# Mutations in a minibinder against a bacterial CBS domain

Target, a bacterial CBS domain: MTKVRDLMTPMPKTIGFDISVEKALVMMKECACHHLPVLDGGKLVGVLSDRDLSMAWHGSGNTKDEHLVRDLMTDTPVVIDPSAEINMAIRIMLDNKINSLIVRAEENQPWGILTSTDLLRYVMNKA

Starting minibinder, 63 residues: SESERTAPREEFELYRDFFRRLRERRGEFDFDASAEETEDVVDFVYRLPDGEVKRFRVRLEPQ

Backbone model:
């Protein structure tokens, strides 16, 4: 049975909640990632997606240099156990209308992030 | 590159709803995807960047 830990990205890159949107875009490009967990002093406070940034970019004339990560992030990150089944992760994403989950660390298991893209690839490869 | 499975209603509806959400956000992923559905079939087609096409179909189990 495939578990969340089998599909997640362990030890994802993170970003501070007070960082500019411009720097966030640069970081996503550099790490080739579409979601960043957001920290405030080491505490998880949200998740930022490239869609969040894209919507802000197109919606304002005075724009990404004036916005901070905290202004655009999803500020109630949803956490899931690494031992949870993938269908549970899909249901949680649907019920909460979100595209990523933070995966809880365990003693011998690093924390991580699981995204809708990870789940799509899993579903498409299951026979 | 085709696959098919039969699922009980709960799982069928889960995958159907998942594909509906992905279709709403089409163009935000590294790939091109589409879905067709009936009351008892979801047919999802996924085009990889190299042009390979994969098809996944889930059928609702008969009562």
């Amino acid at each position: 049975m495939t578990k969340v830990r089998d599909l997640m990205t362990p030890m994802p890159k993170t970003i501070g909640f007070d960082i500019s949107v411009e720097k966030a875009l640069v970081m996503m490009k550099e790490c080739a990632c579409h979601h960043l967990p957001v920290l405030d002093g080491g505490k998880l406070v949200g998740v930022l997606s490239d869609r969040d940034l894209s919507m802000a970019w197109h919606g304002s004339g005075n724009t990404k240099d004036e916005h901070l990560v905290r202004d655009l992030m999803t500020d109630t990150p949803v956490v899931i156990d690494p031992s949870a089944e993938i269908n549970m992760a899909i249901r949680i994403m649907l019920d909460n209308k979100i595209n990523s989950l933070i995966v809880r660390a365990e003693e011998n298991q690093p924390w991580g992030i699981l995204t809708s893209t990870d789940l799509l690839r899993y579903v498409m490869n299951k026979a | 590159s085709e696959s098919e499975r039969t699922a009980p209603r709960e799982e069928f509806e889960l995958y159907r709803d998942f594909f509906r959400r992905l279709r709403e956000r089409r163009g935000e992923f590294d790939f091109d995807a589409s879905a067709e559905e009936t009351e008892d079939v979801v047919d999802f087609v996924y085009r990889l960047p190299d042009g390979e096409v994969k098809r996944f179909r889930v059928r609702l189990e008969p009562q």

The site centres on two helical stretches of the target, where Ile90, Leu94, Leu119, Leu120, Val123 and Met124 form a hydrophobic surface. Polar and charged target residues line its rim, including Arg51, Asn87, Arg91, Lys97, Asn99 and Lys126. The binder meets this surface with its first helix, the following loop and several strands.

All structures and binding outcomes described here are computed predictions, and none comes from an assay. Each mutant is made from the running best and compared with it, beginning with the starting design.

## Phe18Arg

Phe18Arg is predicted to bind worse and is dropped. Phe18, on the binder's first helix, rests against target Ile90, Leu119 and Leu120, whereas the arginine mutant cannot be placed reliably on the target. A likely reason is that this nonpolar patch loses its aromatic partner and offers little to compensate for burying a charge.

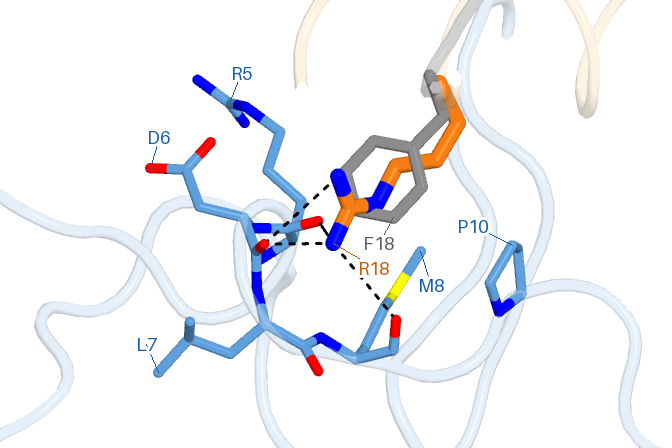
Phe18Arg near target Arg5, Asp6, Leu7, Met8 and Pro10, with the previous binder overlaid on the new pose, the old side chain gray, the new one orange and target residues blue. The close-ups each come from a single predicted structure, whose polar contacts are dashed; only those that persist from model to model count as bonds in the text.

## Leu14Phe

Leu14Phe is expected to reduce affinity, so leucine stays. On the same binder helix, Leu14 fits against target Asn87, Ile90 and Arg91. With phenylalanine, the binding mode becomes uncertain. Both side chains are hydrophobic, which suggests a problem of shape: a larger, rigid ring may not fit where leucine does.

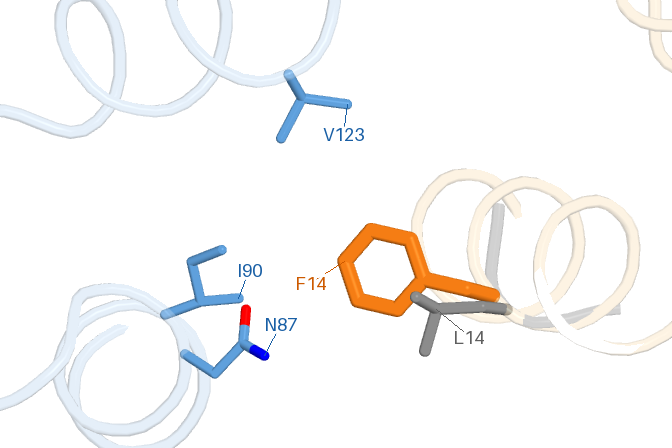
Leu14Phe beside target Asn87, Ile90 and Val123, with the previous binder overlaid on the new pose.

## Asp30Leu

Asp30Leu leaves predicted affinity about the same and is not kept. Asp30, in the binder's loop, forms a hydrogen bond to target His34, while leucine finds no lasting partner. That bond appears to be worth little, perhaps because water can satisfy the same groups at the edge of the site.

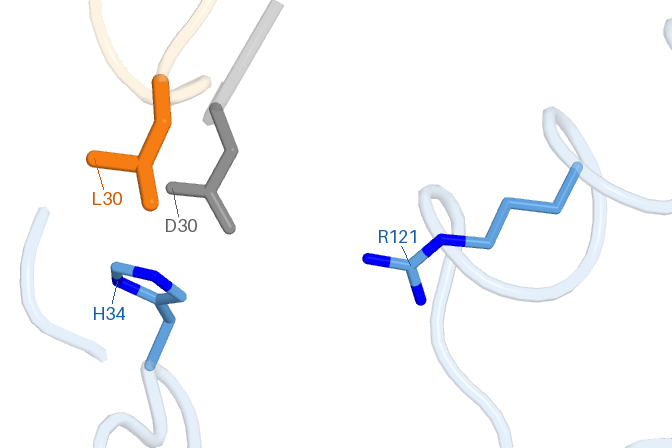
Asp30Leu with target His34 and Arg121.

## Phe31Gln

Phe31Gln is predicted to bind about as well as the running best, which remains in place. Loop residue Phe31 lies against target Leu120, and glutamine makes no stable contact. Binder Phe29 now meets that leucine and may compensate. Binder Arg25 also gains a hydrogen bond to target Ser116, while binder Glu28 loses its packing against target Arg51.

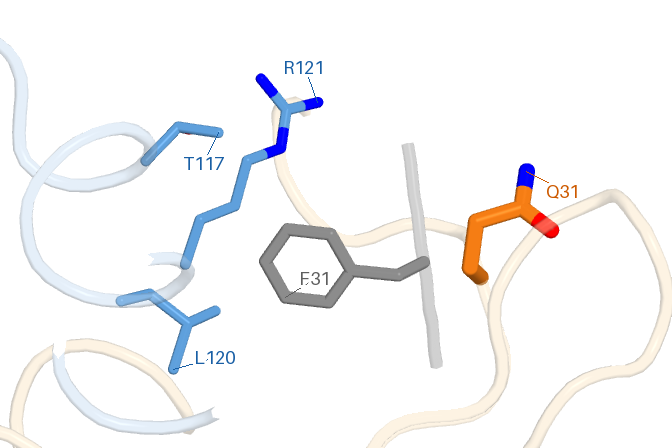
Phe31Gln with target Thr117, Leu120 and Arg121.

## Ser3Met + Asp17Phe

Ser3Met + Asp17Phe gives a predicted loss, and neither mutation is carried forward. Ser3, on the binder's first strand, contacts target Ala127, and helix residue Asp17 only grazes target Leu94. The mutant has no dependable modelled complex. Both mutations put a larger hydrophobic group in place of a small polar one, but their effects cannot be separated.

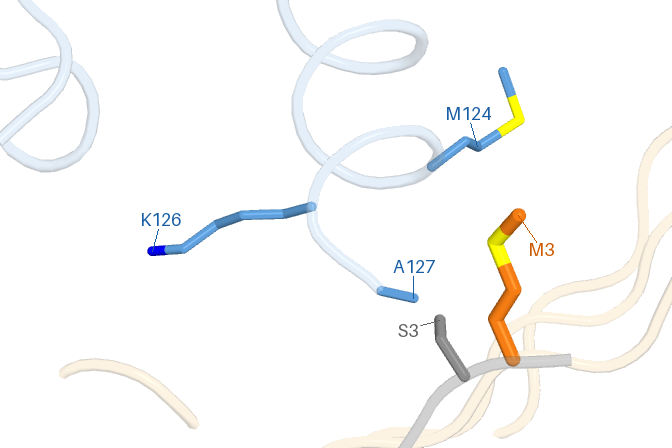
Ser3Met with target Met124, Lys126 and Ala127.

## Phe18Ile + Arg25Thr

Phe18Ile + Arg25Thr is predicted to bind worse, so the pair is set aside. Beforehand, binder Phe18 covers target Ile90, Leu119 and Leu120, and loop residue Arg25 lies against target Arg51 and Asn99. Afterwards, the binder's placement is uncertain. Isoleucine is nonpolar but may be too short to replace the ring, although the threonine could also contribute to the loss.

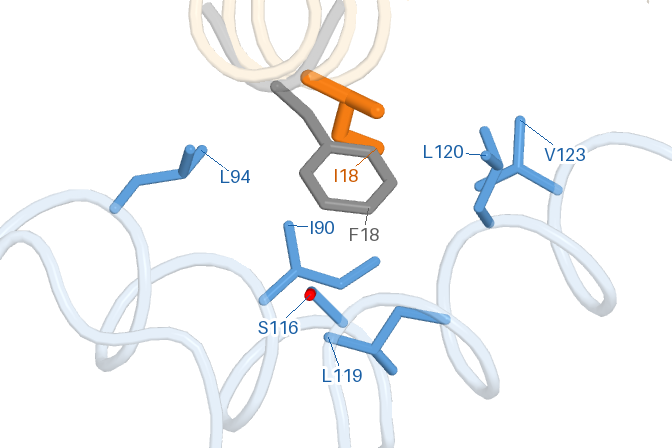
Phe18Ile with target Ile90, Leu94, Leu119, Leu120 and Val123.

## Lys54Leu

Lys54Leu makes little difference to predicted binding, and lysine is retained. On the binder's fourth strand, a hydrogen bond to target Asn125 gives way to nonpolar contact with target Met124. Elsewhere, binder Asp17 settles against target Leu94, and binder Ser3 leaves target Ala127. These exchanges may roughly cancel.

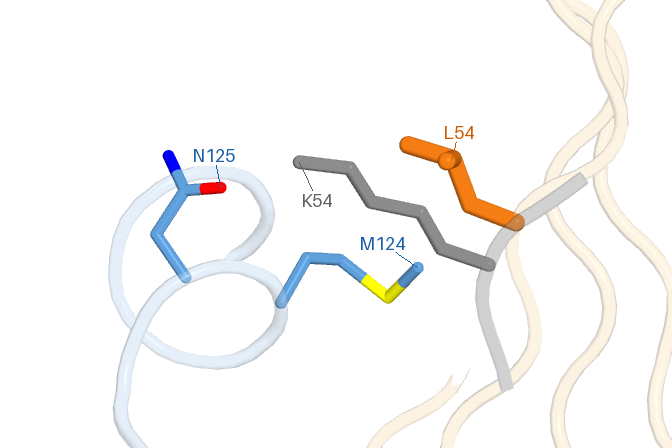
Lys54Leu with target Met124 and Asn125.

## Tyr15Ile

A predicted loss follows from Tyr15Ile, which is discarded. Tyr15, on the binder's first helix, hydrogen-bonds to target Asn87 and lies against target Ile90 and Val123. No reliable arrangement emerges for the mutant. Isoleucine lacks both the hydroxyl and the reach of the aromatic ring, and either could matter here.

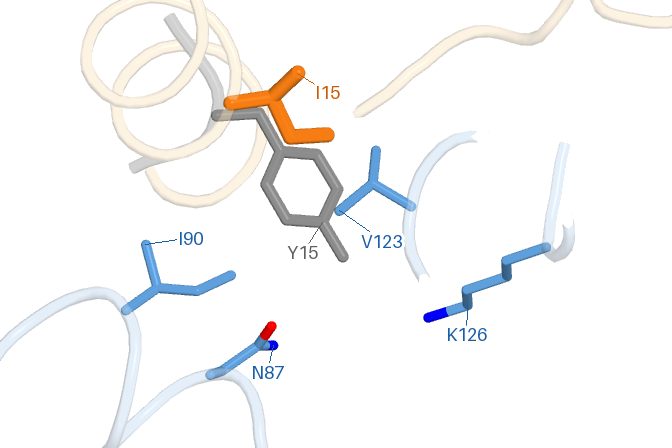
Tyr15Ile with target Asn87, Ile90, Val123 and Lys126.

## Phe18Lys

Phe18Lys is expected to reduce affinity, leaving the starting design as the running best. The ring that covers target Ile90, Leu119 and Leu120 is removed, and the binder again has no well-defined position. Every replacement tried at binder position 18 accompanies a predicted loss, which suggests a need for a large, nonpolar side chain.

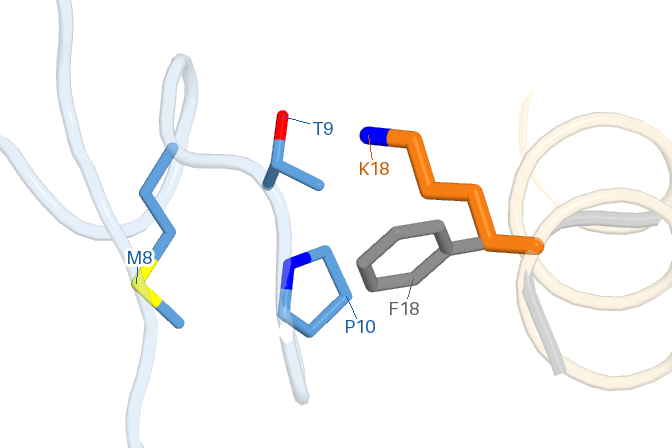
Phe18Lys near target Met8, Thr9 and Pro10, with the previous binder overlaid on the new pose.

## Asp17Glu + Phe19Leu

Asp17Glu + Phe19Leu gives a large predicted gain and becomes the running best. Both positions are on the binder's first helix. Where Asp17 only brushes target Leu94, Glu17 rests against it and forms a salt bridge with target Arg91, plausibly because its extra methylene extends its reach. Phe19 contacts target Val123, whereas Leu19 makes only glancing contact with target Leu120.

The surrounding interface adjusts too. Binder Phe18 extends to target Val123, binder Tyr15 adds packing against target Asn87, and binder Arg5 hydrogen-bonds to the backbone of target Tyr122. Binder Glu28 loses its salt bridge to target Arg51, and binder Ser3 and Phe44 lose contact with target Ala127 and Met124, respectively. The new salt bridge may help, and the smaller leucine may let the helix seat better, but neither mutation is tested alone.

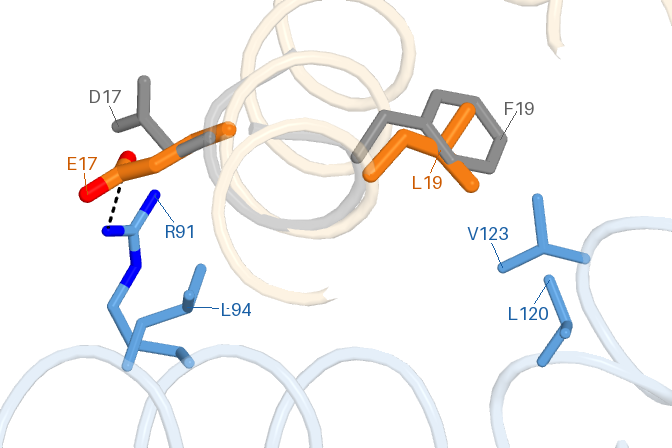
Asp17Glu + Phe19Leu with target Arg91, Leu94, Leu120 and Val123.

## Glu28Asp

With Glu28Asp, predicted affinity is essentially unchanged, and glutamate stays. In the running best, this loop residue hydrogen-bonds to target His35 and touches target Asn99. The shorter aspartate gives up those contacts and sits near the like charge of target Asp50, while binder Lys54 gains contact with target Met124. The loop contacts seem to contribute little.

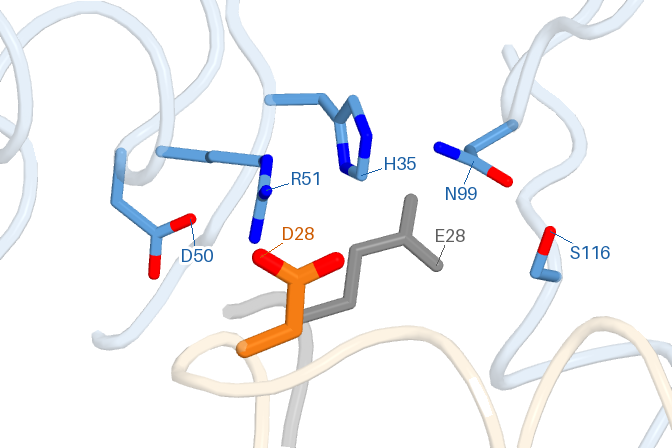
Glu28Asp with target His35, Asp50, Arg51 and Asn99.

## Arg21Asp + Arg25Gln

Arg21Asp + Arg25Gln is predicted to be roughly neutral and is not adopted. Helix residue Arg21 lies along target Leu94, Lys97 and Ile98, with hydrogen bonds to target Asn99 and the backbone of Lys97 and Ile98. Asp21 keeps only the Leu94 contact.

In the binder's loop, Gln25 hydrogen-bonds to target Asn99 and removes the positive charge that Arg25 holds near target Arg51. That relief might offset the lost bonds, or neither position may matter much.

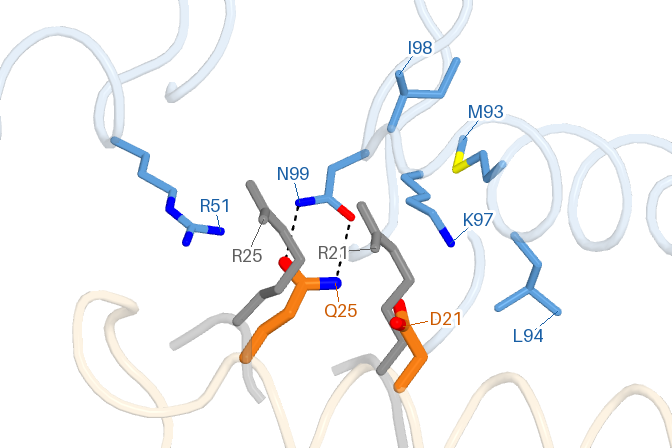
Arg21Asp + Arg25Gln with target Arg51, Leu94, Lys97, Ile98 and Asn99.

## Arg21Tyr

Arg21Tyr is expected to leave affinity much as it is, so arginine remains. Tyrosine reproduces the hydrogen bonds to target Asn99 and the backbone of Lys97 and Ile98, and still lies against target Leu94 and Lys97. Binder Phe18 gains contact with target Leu94, while binder Arg5 loses its bond to target Tyr122. A positive charge appears unnecessary at position 21.

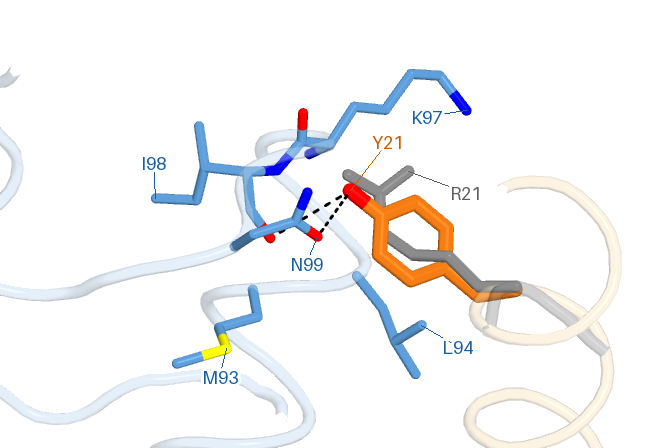
Arg21Tyr with target Leu94, Lys97, Ile98 and Asn99.

## Glu28His

Glu28His brings no clear predicted change and is not carried forward. Histidine has no persistent partner, so the glutamate's contacts with target His35 and Asn99 disappear. Binder Asp30 gains a hydrogen bond to target His34, and binder Arg25 moves away from target Arg51. The loop appears able to trade contacts at little cost.

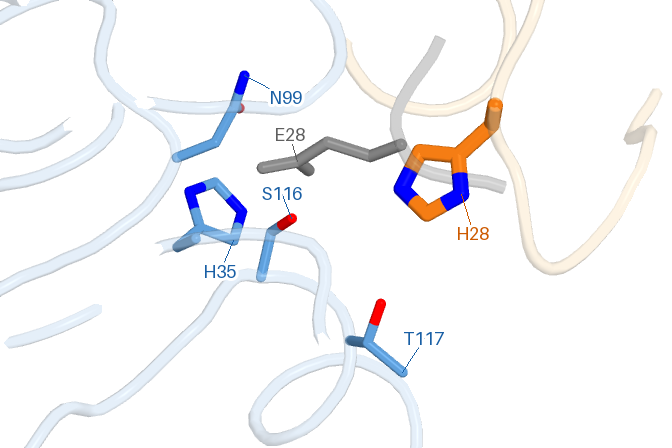
Glu28His with target His35, Asn99, Ser116 and Thr117.

## Val58Leu

Val58Leu is predicted to bind better and joins the running best. Val58, on the binder's fourth strand, only skims target Val123, and leucine has no sustained contact with the target. Binder Phe29 gains contact with target Asp50, while binder Arg21, Arg25 and Glu28 shed some rim interactions. These contacts do not explain the gain, though altered packing within the binder is one possibility.

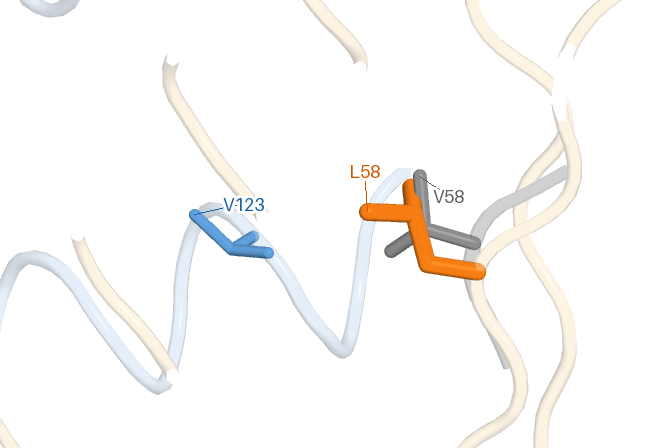
Val58Leu with target Val123.

## Tyr46Leu

Tyr46Leu is expected to enhance affinity and is carried forward. In the running best, Tyr46 on the binder's third strand touches target Met124. Leucine meets both Leu120 and Met124 of the target, and binder Arg5 gains packing against target Val123. A compact aliphatic side chain may fit this nonpolar surface better than a long ring with a polar tip.

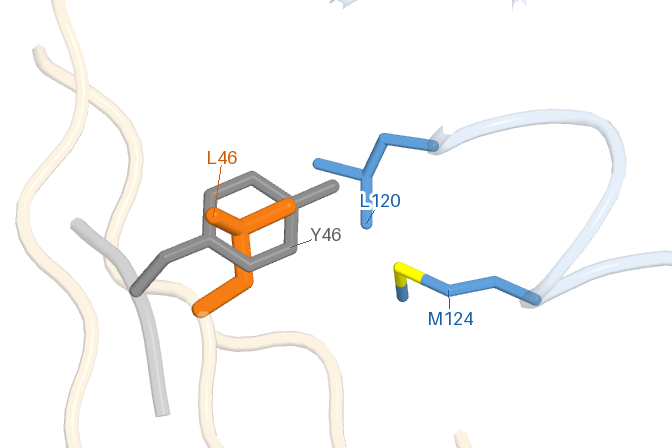
Tyr46Leu with target Leu120 and Met124.

## Arg5Gly

Arg5Gly is predicted to bind worse, so arginine is kept. From the binder's first strand, Arg5 hydrogen-bonds to the backbone of target Tyr122, Val123 and Lys126 and lies against Val123 and Lys126. Glycine only grazes target Lys126 and Ala127, although binder Leu19 gains contact with target Val123. The loss probably reflects the missing bonds at the end of the target helix, and glycine may also loosen the strand.

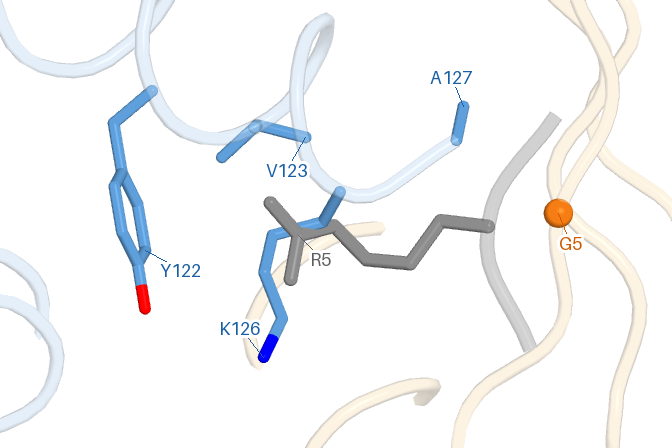
Arg5Gly with target Tyr122, Val123, Lys126 and Ala127.

## Asp17Glu + Phe19Leu + Tyr46Leu + Val58Leu

The best design overall carries these four mutations and is predicted to bind far better than the starting design.

Final sequence: SESERTAPREEFELYREFLRRLRERRGEFDFDASAEETEDVVDFVLRLPDGEVKRFRLRLEPQ

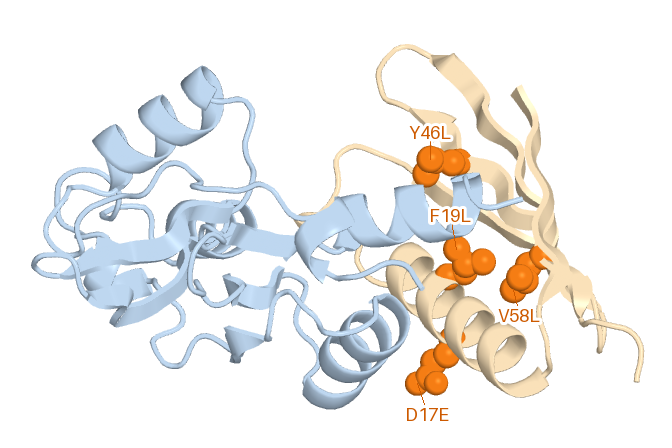
The whole final complex, with the target pale blue, the binder pale orange and the side chains of Asp17Glu + Phe19Leu + Tyr46Leu + Val58Leu as orange spheres.

## What this target wants from a binder

The predictions favor a closely fitted hydrophobic face on the binder's first helix. Leu14 meets target Asn87, Ile90 and Arg91, Tyr15 combines ring packing with a hydrogen bond to target Asn87, and Phe18 covers the patch around target Ile90, Leu119, Leu120 and Val123. Leucine is preferred to tyrosine at binder position 46, facing target Leu120 and Met124. Binder Leu22, Phe44 and Phe56 extend this nonpolar surface, though their importance is untested.

At the rim, the predictions favor arginine at binder position 5, bonding to the target backbone. They also favor Glu17, within reach of target Arg91, together with Leu19 in the binder. Leucine at binder position 58 helps without steady target contact. Binder positions 21, 25, 28, 30, 31 and 54 each tolerate at least one substitution, with no predicted benefit.

The changes to avoid are a charge in place of binder Phe18, a bulky ring at 14, isoleucine at 15 and removal of the side chain at 5. Ser3Met + Asp17Phe and Phe18Ile + Arg25Thr are also disfavored as pairs. Added hydrophobicity alone does not ensure a predicted gain, since the side chain's shape also appears to need a match on the target.